Q: The target is the cell division protein ZapA: MSNTSLGAELQQLSYSLEILIIKEPDIDRKEQLREKLQKVLNIIRELVDANVLAATQEYTKARESVEQVNAKILVAIQDLAKVAETINNVSKALDILEKLLKAAKP
The starting antibody Fv, numbered sequentially along each chain, is: VH: EVQLVESGGGLVQPGGSLRLSCAASGFTLNNYYIHWVRQAPGKGLEWVASILPIVDHISYADSVKGRFTISADTSKNTAYLQMNSLRAEDTAVYYCARRPLAGIWVFFGGNFDYWGQGTLVTVSS VL: DIQMTQSPSSLSASVGDRVTITCRASQSIYDFFAWYQQKPGKAPKLLIYSADEKQSGVPSRFSGSRSGTDFTLTISSLQPEDFATYYCQQRYETPVTFGQGTKVEIK

Predicted complex (target, then binder):
């Protein structure tokens, strides 16, 4: 039995994004994926100092959103036709993560 | 303890071949890029090649493309650089270095965090 | 290819001095950037990754920053062991490229 935290889900997302960047042949989609990876990495750094106990609802929604993206990105790694859809899904998860950061500021 | 140990350097004539090894310990190669970086005497650092073993992703500098081949044997936890058609310009200390993929370390966005000691390749008539 | 333009190529300084080294990328590379220290006869050592994060074991006098495509390494109070050559590096894309290096010498 395993529990997944938002931190663990974000580590997995970062790993999966780097694998997808490697496999993606299209220069524009590759660059979009790199931008998303940078944003995910910045959010991980900001979460180290965040007061997530003050934003429990936002934390739960963010964890669930990243968990769903992690499942979909595994499909895109096997089928690069899904990369454009995956970029959109990561963008939506990033929006939710930004809301968490805003709510979790001291 | 993380270590990288290069070997296989030496003196070789132009047009000759050498195979360098980068033996890793304290980590498994799978989720790390292994990079070869060289430094000619009195000069700066020049990237040569990289491999990511888990997906066999390989890249080369233009200056070595077609002459050098990077590979990895994960069962021996070792990366290799096969250098063919060597030129005087290839004379350098050759370092191997690792870079963790994102998500492998606590503080993400890692760079070349561990380097070997280097092995000298001299290409001379 | 992404060009990394490092300056100065050398500098002389005294123990206790504040030292600043700059590096400019020829295009946006976000934070896929690092600073390395190299002493004679030794391999390079990672100092700063992700533009401003100190590697474990690096003294607090070292710091990094980014403004757009301009990157800065600062040594707040130079120590005798800091006399070395410093390199910047991008790993946004291959080929990975380094700056030309900055040699820091004792005055």
């Amino acid at each position: 039995m395993s529990n997944t935290s938002l931190g663990a889900e974000l580590q997995q997302l970062s790993y999966s994004l780097e694998i997808l960047i490697i496999k993606e042949p299209d220069i524009d989609r590759k660059e979009q994926l790199r931008e998303k990876l940078q944003k995910v990495l910045n959010i991980i750094r900001e979460l180290v100092d965040a007061n997530v106990l003050a934003a429990t609802q936002e934390y739960t929604k963010a964890r669930e959103s990243v968990e769903q993206v992690n499942a979909k990105i595994l499909v895109a790694i096997q089928d690069l036709a899904k990369v454009a859809e995956t970029i959109n899904n990561v963008s939506k998860a990033l929006d939710i993560l930004e809301k968490l950061l805003k709510a979790a500021k001291p | 303890e993380v270590q990288l140990v290069e070997s296989g350097g030496g003196l070789v004539q132009p047009g000759g071949s050498l195979r360098l090894s980068c033996a890793a310990s304290g980590f498994t190669l799978n989720n790390y890029y292994i990079h070869w970086v060289r430094q000619a005497p009195g000069k700066g650092l020049e990237w040569v090649a990289s491999i990511l073993p888990i997906v066999d992703h390989i890249s080369y500098a233009d200056s070595v493309k077609g002459r050098f081949t990077i590979s990895a044997d994960t069962s021996k936890n070792t990366a290799y650089l096969q250098m063919n058609s060597l030129r005087a310009e290839d004379t350098a200390v050759y370092y191997c270095a690792r870079r963790p993929l994102a998500g492998i370390w606590v503080f993400f966005g890692g760079n070349f965090d561990y380097w070997g000691q280097g092995t000298l390749v001299t290409v001379s008539s | 290819d992404i060009q990394m333009t490092q300056s100065p190529s050398s500098l002389s300084a005294s123990v206790g001095d504040r030292v600043t080294i700059t590096c400019r990328a020829s295009q946006s590379i976000y934070d896929f950037f690092a600073w390395y220290q190299q002493k004679p006869g030794k391999a390079p050592k990672l100092l700063i990754y992700s533009a401003d994060e100190k590697q474990s074991g690096v003294p607090s006098r070292f710091s990094g920053s980014r403004s757009g495509t301009d990157f800065t390494l600062t040594i707040s109070s130079l120590q005798p062991e800091d006399f070395a050559t410093y390199y910047c590096q991008q790993r946004y894309e291959t080929p990975v490229t380094f700056g030309q290096g900055t040699k820091v010498e004792i005055k």

A: All structures and binding changes here are computed predictions, not measurements.

Q: Heavy-chain Phe108 in CDR-H3 packs against target Leu41 and Ile44, while light-chain Glu93 grazes target Arg34. Is predicted binding worse or better with heavy-chain F108I/light-chain E93D?

A: Neither; about the same, so the starting design remains the template. Ile108 rests against target Arg45 instead, and Asp93 forms a salt bridge with Arg34. Gains and losses may cancel.

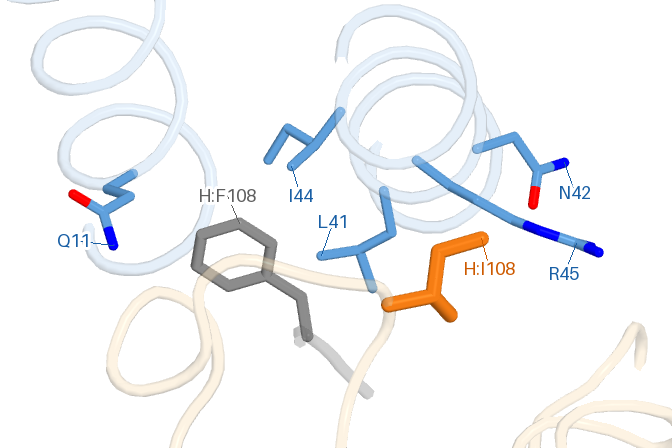
Heavy-chain F108I near target Leu41, Ile44 and Arg45, with the old side chain gray, the new one orange and target residues blue. Here and below, any dashes link polar atoms that lie close in one sampled model; the text counts only contacts that most of the models share.

Q: Heavy-chain Asn31 in CDR-H1 packs and hydrogen-bonds with target Tyr15. Is predicted binding better after heavy-chain N31S/F108L, or not?

A: It's worse. The candidate has no reliably modelled placement on the target, so contacts cannot explain the loss or assign it to either change.

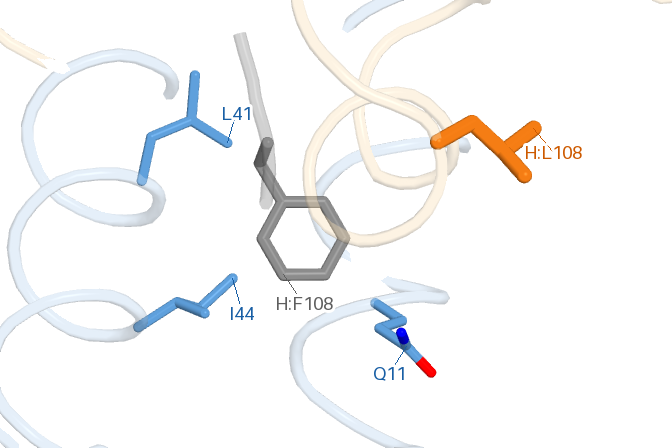
Heavy-chain F108L, overlaid on the template's pose, near target Leu41 and Ile44.

Q: Heavy-chain Tyr33 lies against target Ile22, and Val55 in CDR-H2 just brushes target Ile19 and Ile22. If heavy-chain Y33F/V55I were the only difference, would predicted binding remain the same?

A: No, it would increase, and this becomes the template. Both new residues pack on Ile22. Dropping a hydroxyl and adding a carbon plausibly suit this hydrophobic patch, though their contributions can't be separated.

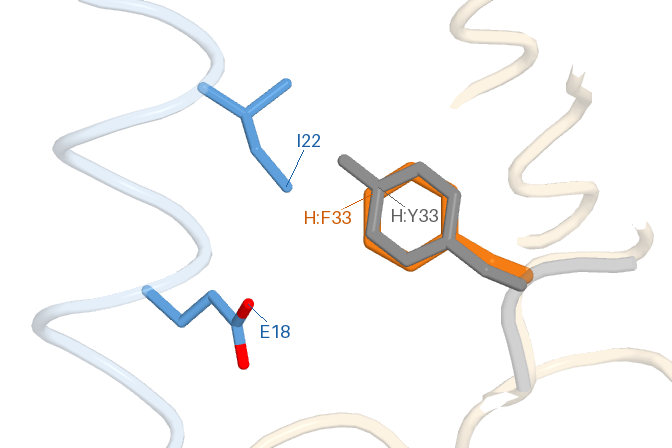
Heavy-chain Y33F beside target Glu18 and Ile22.

Q: Heavy-chain Ala102 in CDR-H3 touches target Ser14 and Glu18, hydrogen-bonding to the latter through its backbone. Is modelled binding worse or better with A102Y?

A: Worse. Tyrosine keeps that bond and reaches target Leu37 and Leu41, but leaves Ser14. The ring may be too bulky to seat comfortably.

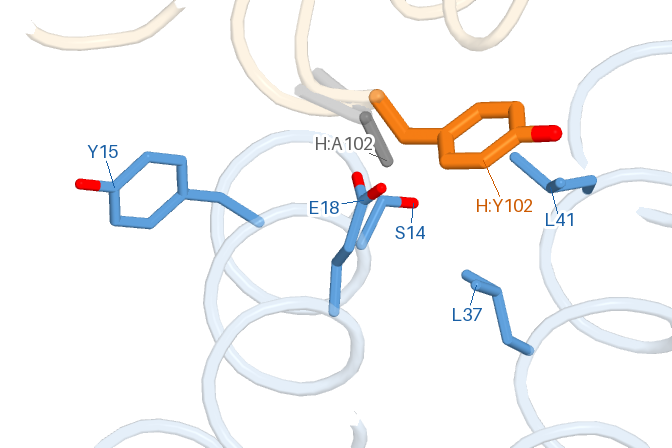
Heavy-chain A102Y among target Ser14, Glu18, Leu37 and Leu41.

Q: Heavy-chain Val106, also in CDR-H3, has no lasting contact with the target. Does V106P improve predicted binding, or not?

A: It does, and it joins the template. Proline makes no steady contact either, but heavy-chain Leu101 gains target Ile19 and Phe108 regains Ile44. Proline restricts the backbone, so it may hold the loop in a favorable shape.

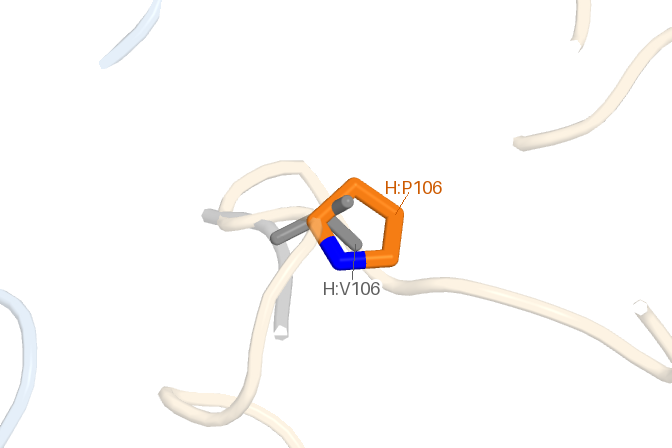
Heavy-chain V106P, with no target residue close enough to draw.

Q: Heavy-chain Ala102 now also touches target Leu37 and shares a backbone hydrogen bond with Tyr15. With A102Y on this template, would predicted binding stay the same?

A: No, it would decrease. Tyrosine adds Leu41 but loses the Tyr15 bond, and heavy-chain Ile55 and Leu101 leave target Ile19. Its bulk may shift the neighboring loops.

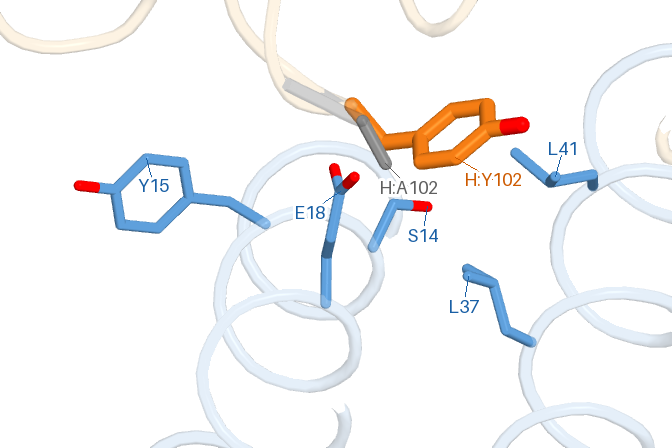
Heavy-chain A102Y near target Tyr15, Leu37 and Leu41.

Q: Light-chain Tyr30 in CDR-L1 hydrogen-bonds to target Glu31 and packs on Glu35 and Gln38. Is predicted binding worse or better with Y30L?

A: Better, so it is carried forward. Leucine keeps Glu35 and Gln38 and adds Arg34, although the hydrogen bond goes, as does a salt bridge between light-chain Glu93 and Arg34. Fitting against the carbon stems of these polar side chains may matter more than exposed polar bonds.

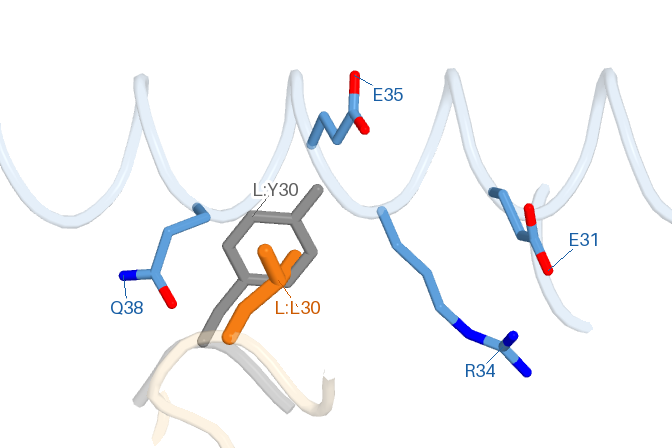
Light-chain Y30L beside target Glu31, Arg34, Glu35 and Gln38.

Q: That leaves light-chain Glu93 in CDR-L3 only skimming target Arg34. Is predicted binding better after E93D alone, or not?

A: Not better; essentially unchanged, and the template stays. Aspartate packs and forms a salt bridge with Arg34, but competition from water may leave that pairing worth little.

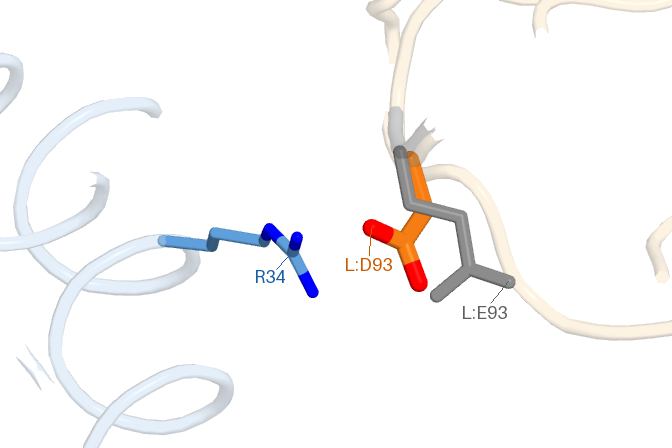
Light-chain E93D next to target Arg34.

Q: Heavy-chain Ala102 still touches target Ser14, Tyr15, Glu18 and Leu37. If A102Y were the only difference from the current template, would predicted binding hold steady?

A: No, it would fall. Tyrosine keeps those contacts and adds Leu41, but light-chain Arg91 loses its salt bridge to Glu18 and heavy-chain Ile55 leaves target Ile19. The ring seems to disturb its surroundings.

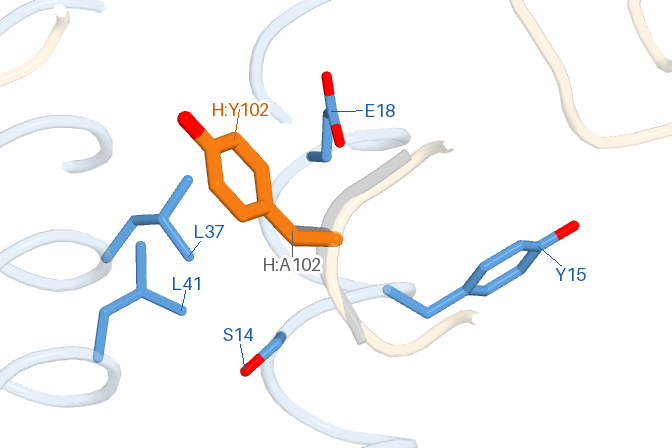
Heavy-chain A102Y among target Ser14, Tyr15, Glu18, Leu37 and Leu41.

Q: Heavy-chain Arg99 in CDR-H3 also forms a salt bridge with target Glu18. Is computed binding worse or better with R99N?

A: Worse. Asparagine, shorter and uncharged, makes no steady target contact, and heavy-chain Ile55 again loses target Ile19. Glu18 probably needs arginine's reach and positive charge.

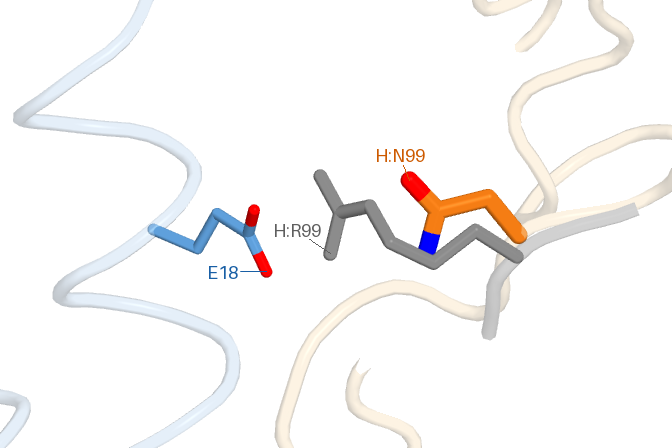
Heavy-chain R99N near target Glu18.

Q: Heavy-chain Phe108 now rests on target Ile44. Is predicted binding better after F108L by itself, or not?

A: It's about the same, so phenylalanine stays. Leucine also packs on Ile44, suggesting an aromatic ring is unnecessary. This casts suspicion on N31S in the earlier pair, though the template differed.

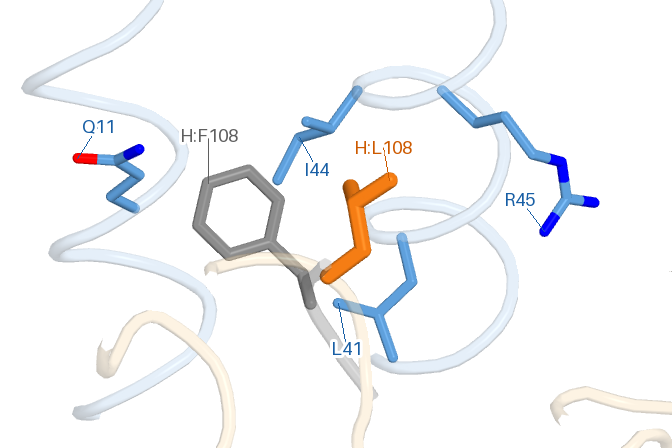
Heavy-chain F108L near target Leu41, Ile44 and Arg45.

Q: Heavy-chain Gly103 in CDR-H3 lightly touches target Gln11, Ser14 and Tyr15. Would predicted binding remain the same with G103W?

A: No, it would drop sharply. Tryptophan reaches target Ile44, but neighboring heavy-chain Ala102 loses its Tyr15 backbone bond and its Leu37 contact. Glycine's tiny size or backbone freedom probably lets the loop lie against the helix.

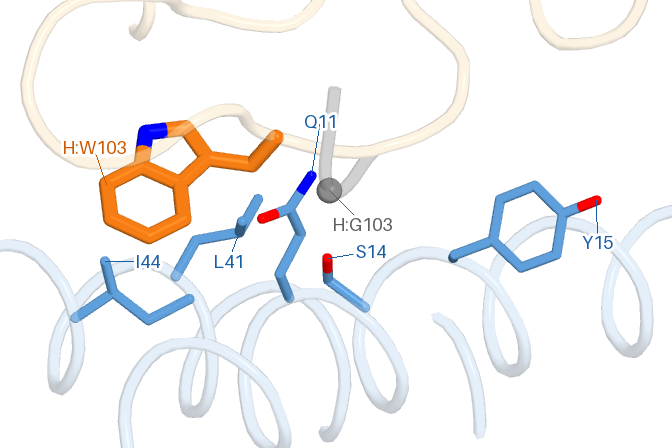
Heavy-chain G103W near target Gln11, Ser14, Tyr15 and Ile44.

Q: Light-chain Glu53 in CDR-L2 packs and forms a salt bridge with target Arg45. Is predicted binding worse or better with E53W?

A: Neither, and the template stands. Tryptophan lies against Arg45 without a salt bridge, so either the ring compensates or the charge contributes little.

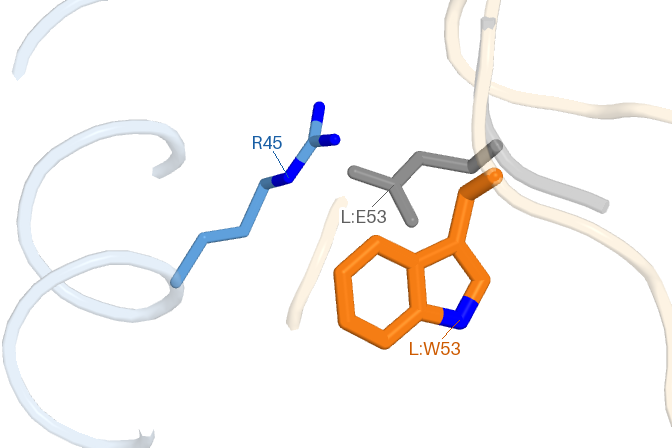
Light-chain E53W beside target Arg45.

Q: Light-chain Asp31 in CDR-L1 touches target Gln38 and hydrogen-bonds to it through the backbone. Does D31T improve predicted binding, or not?

A: It leaves it about level and isn't adopted. Threonine keeps both interactions and adds a hydrogen bond to Gln38, which may merely replace one with water.

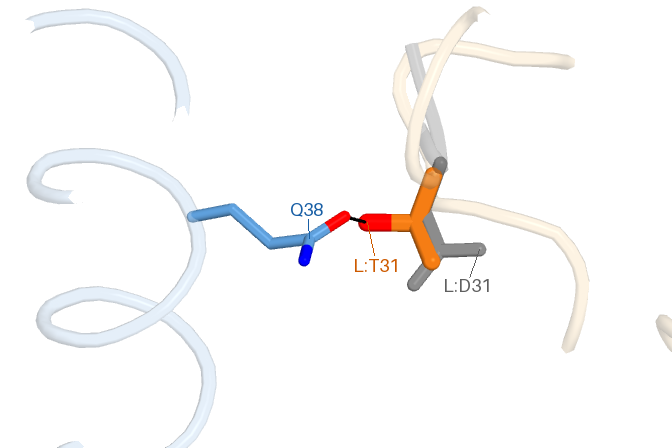
Light-chain D31T beside target Gln38.

Q: Heavy-chain Leu101 covers target Tyr15, Glu18 and Ile19, next to Ala102 with its two backbone bonds. With heavy-chain L101P/A102Y, would predicted binding remain the same?

A: Yes, roughly, so the template is unchanged. Proline keeps only Tyr15, while tyrosine retains alanine's contacts and adds target Leu41. Elsewhere on the heavy chain, Asn31 leaves target Tyr15, Phe33 gains Glu18 and Phe107 gains Ile44. Since A102Y alone fares worse, proline may reshape the loop to accommodate the ring.

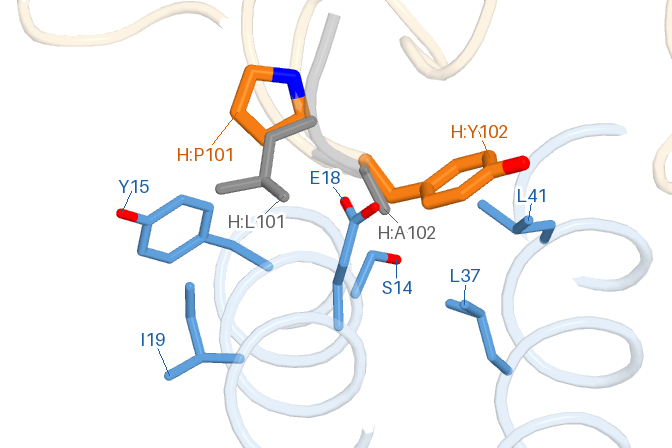
Heavy-chain L101P/A102Y near target Tyr15, Glu18, Ile19 and Leu41.

Q: With heavy-chain Ala102 against target Glu18 and light-chain Glu53 paired with target Arg45, is predicted binding worse or better with heavy-chain A102Y/light-chain E53S?

A: Worse. Serine hardly reaches Arg45, and tyrosine adds Leu41 while light-chain Arg91 again loses its bridge to Glu18. This resembles A102Y alone, so serine's share is unclear.

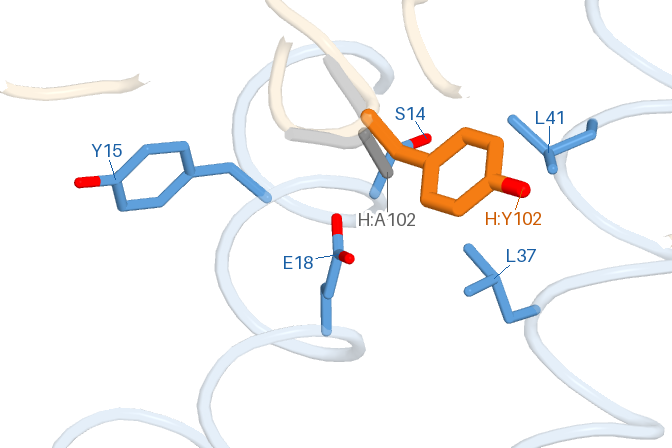
Heavy-chain A102Y among target Ser14, Glu18, Leu37 and Leu41.

Q: Heavy-chain Gly103 skims target Gln11, Ser14 and Tyr15, and Phe108 meets target Ile44. Is predicted binding better after heavy-chain G103Q/F108D, or not?

A: It's far worse. Glutamine only grazes Gln11, aspartate has no steady contact, and heavy-chain Ala102 loses the same contacts as with G103W. Replacing glycine and putting charge beside a hydrophobic patch could both hurt.

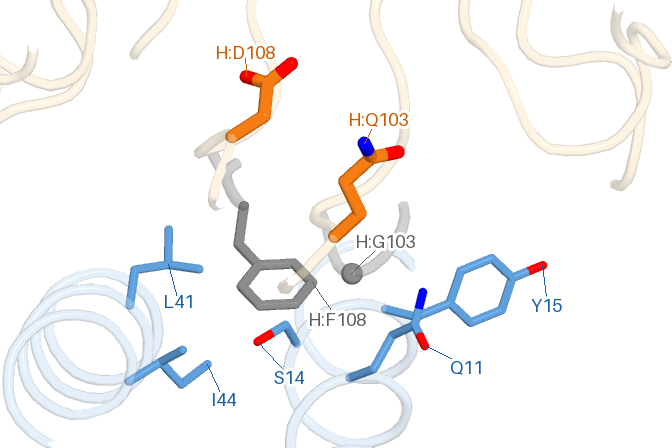
Heavy-chain G103Q/F108D near target Gln11, Ser14, Tyr15, Leu41 and Ile44.

Q: Which design is best overall?

A: The template with heavy-chain Y33F/V55I/V106P and light-chain Y30L, predicted to bind far better than the start: VH: EVQLVESGGGLVQPGGSLRLSCAASGFTLNNYFIHWVRQAPGKGLEWVASILPIIDHISYADSVKGRFTISADTSKNTAYLQMNSLRAEDTAVYYCARRPLAGIWPFFGGNFDYWGQGTLVTVSS VL: DIQMTQSPSSLSASVGDRVTITCRASQSILDFFAWYQQKPGKAPKLLIYSADEKQSGVPSRFSGSRSGTDFTLTISSLQPEDFATYYCQQRYETPVTFGQGTKVEIK

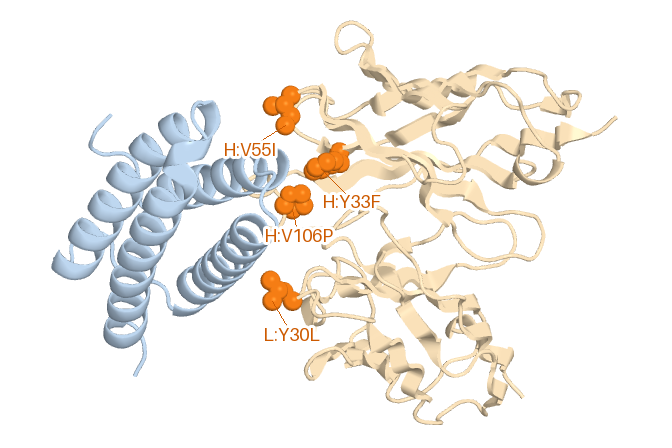
The final complex, with the target pale blue, the binder pale orange and changed side chains as orange spheres.

Q: What does this target want from a binder?

A: The predictions favor a closely fitted CDR-H3 on its helical surface. Target Glu18 is central, held by heavy-chain Arg99, light-chain Arg91 and the backbone of heavy-chain Ala102. On the heavy chain, they favor small residues at 102 and 103, proline at 106, and hydrophobic side chains at 33, 55 and 101 around target Tyr15, Ile19 and Ile22. Either phenylalanine or leucine at 108 suits target Ile44. On the light chain, leucine at 30 fits along target Arg34, Glu35 and Gln38, while positions 31, 53 and 93 tolerate the single changes tried without gaining.

They argue against losing heavy-chain Arg99, replacing Gly103, or putting tyrosine at 102, which breaks even only alongside Pro101. Extra contacts alone do not ensure better predicted binding.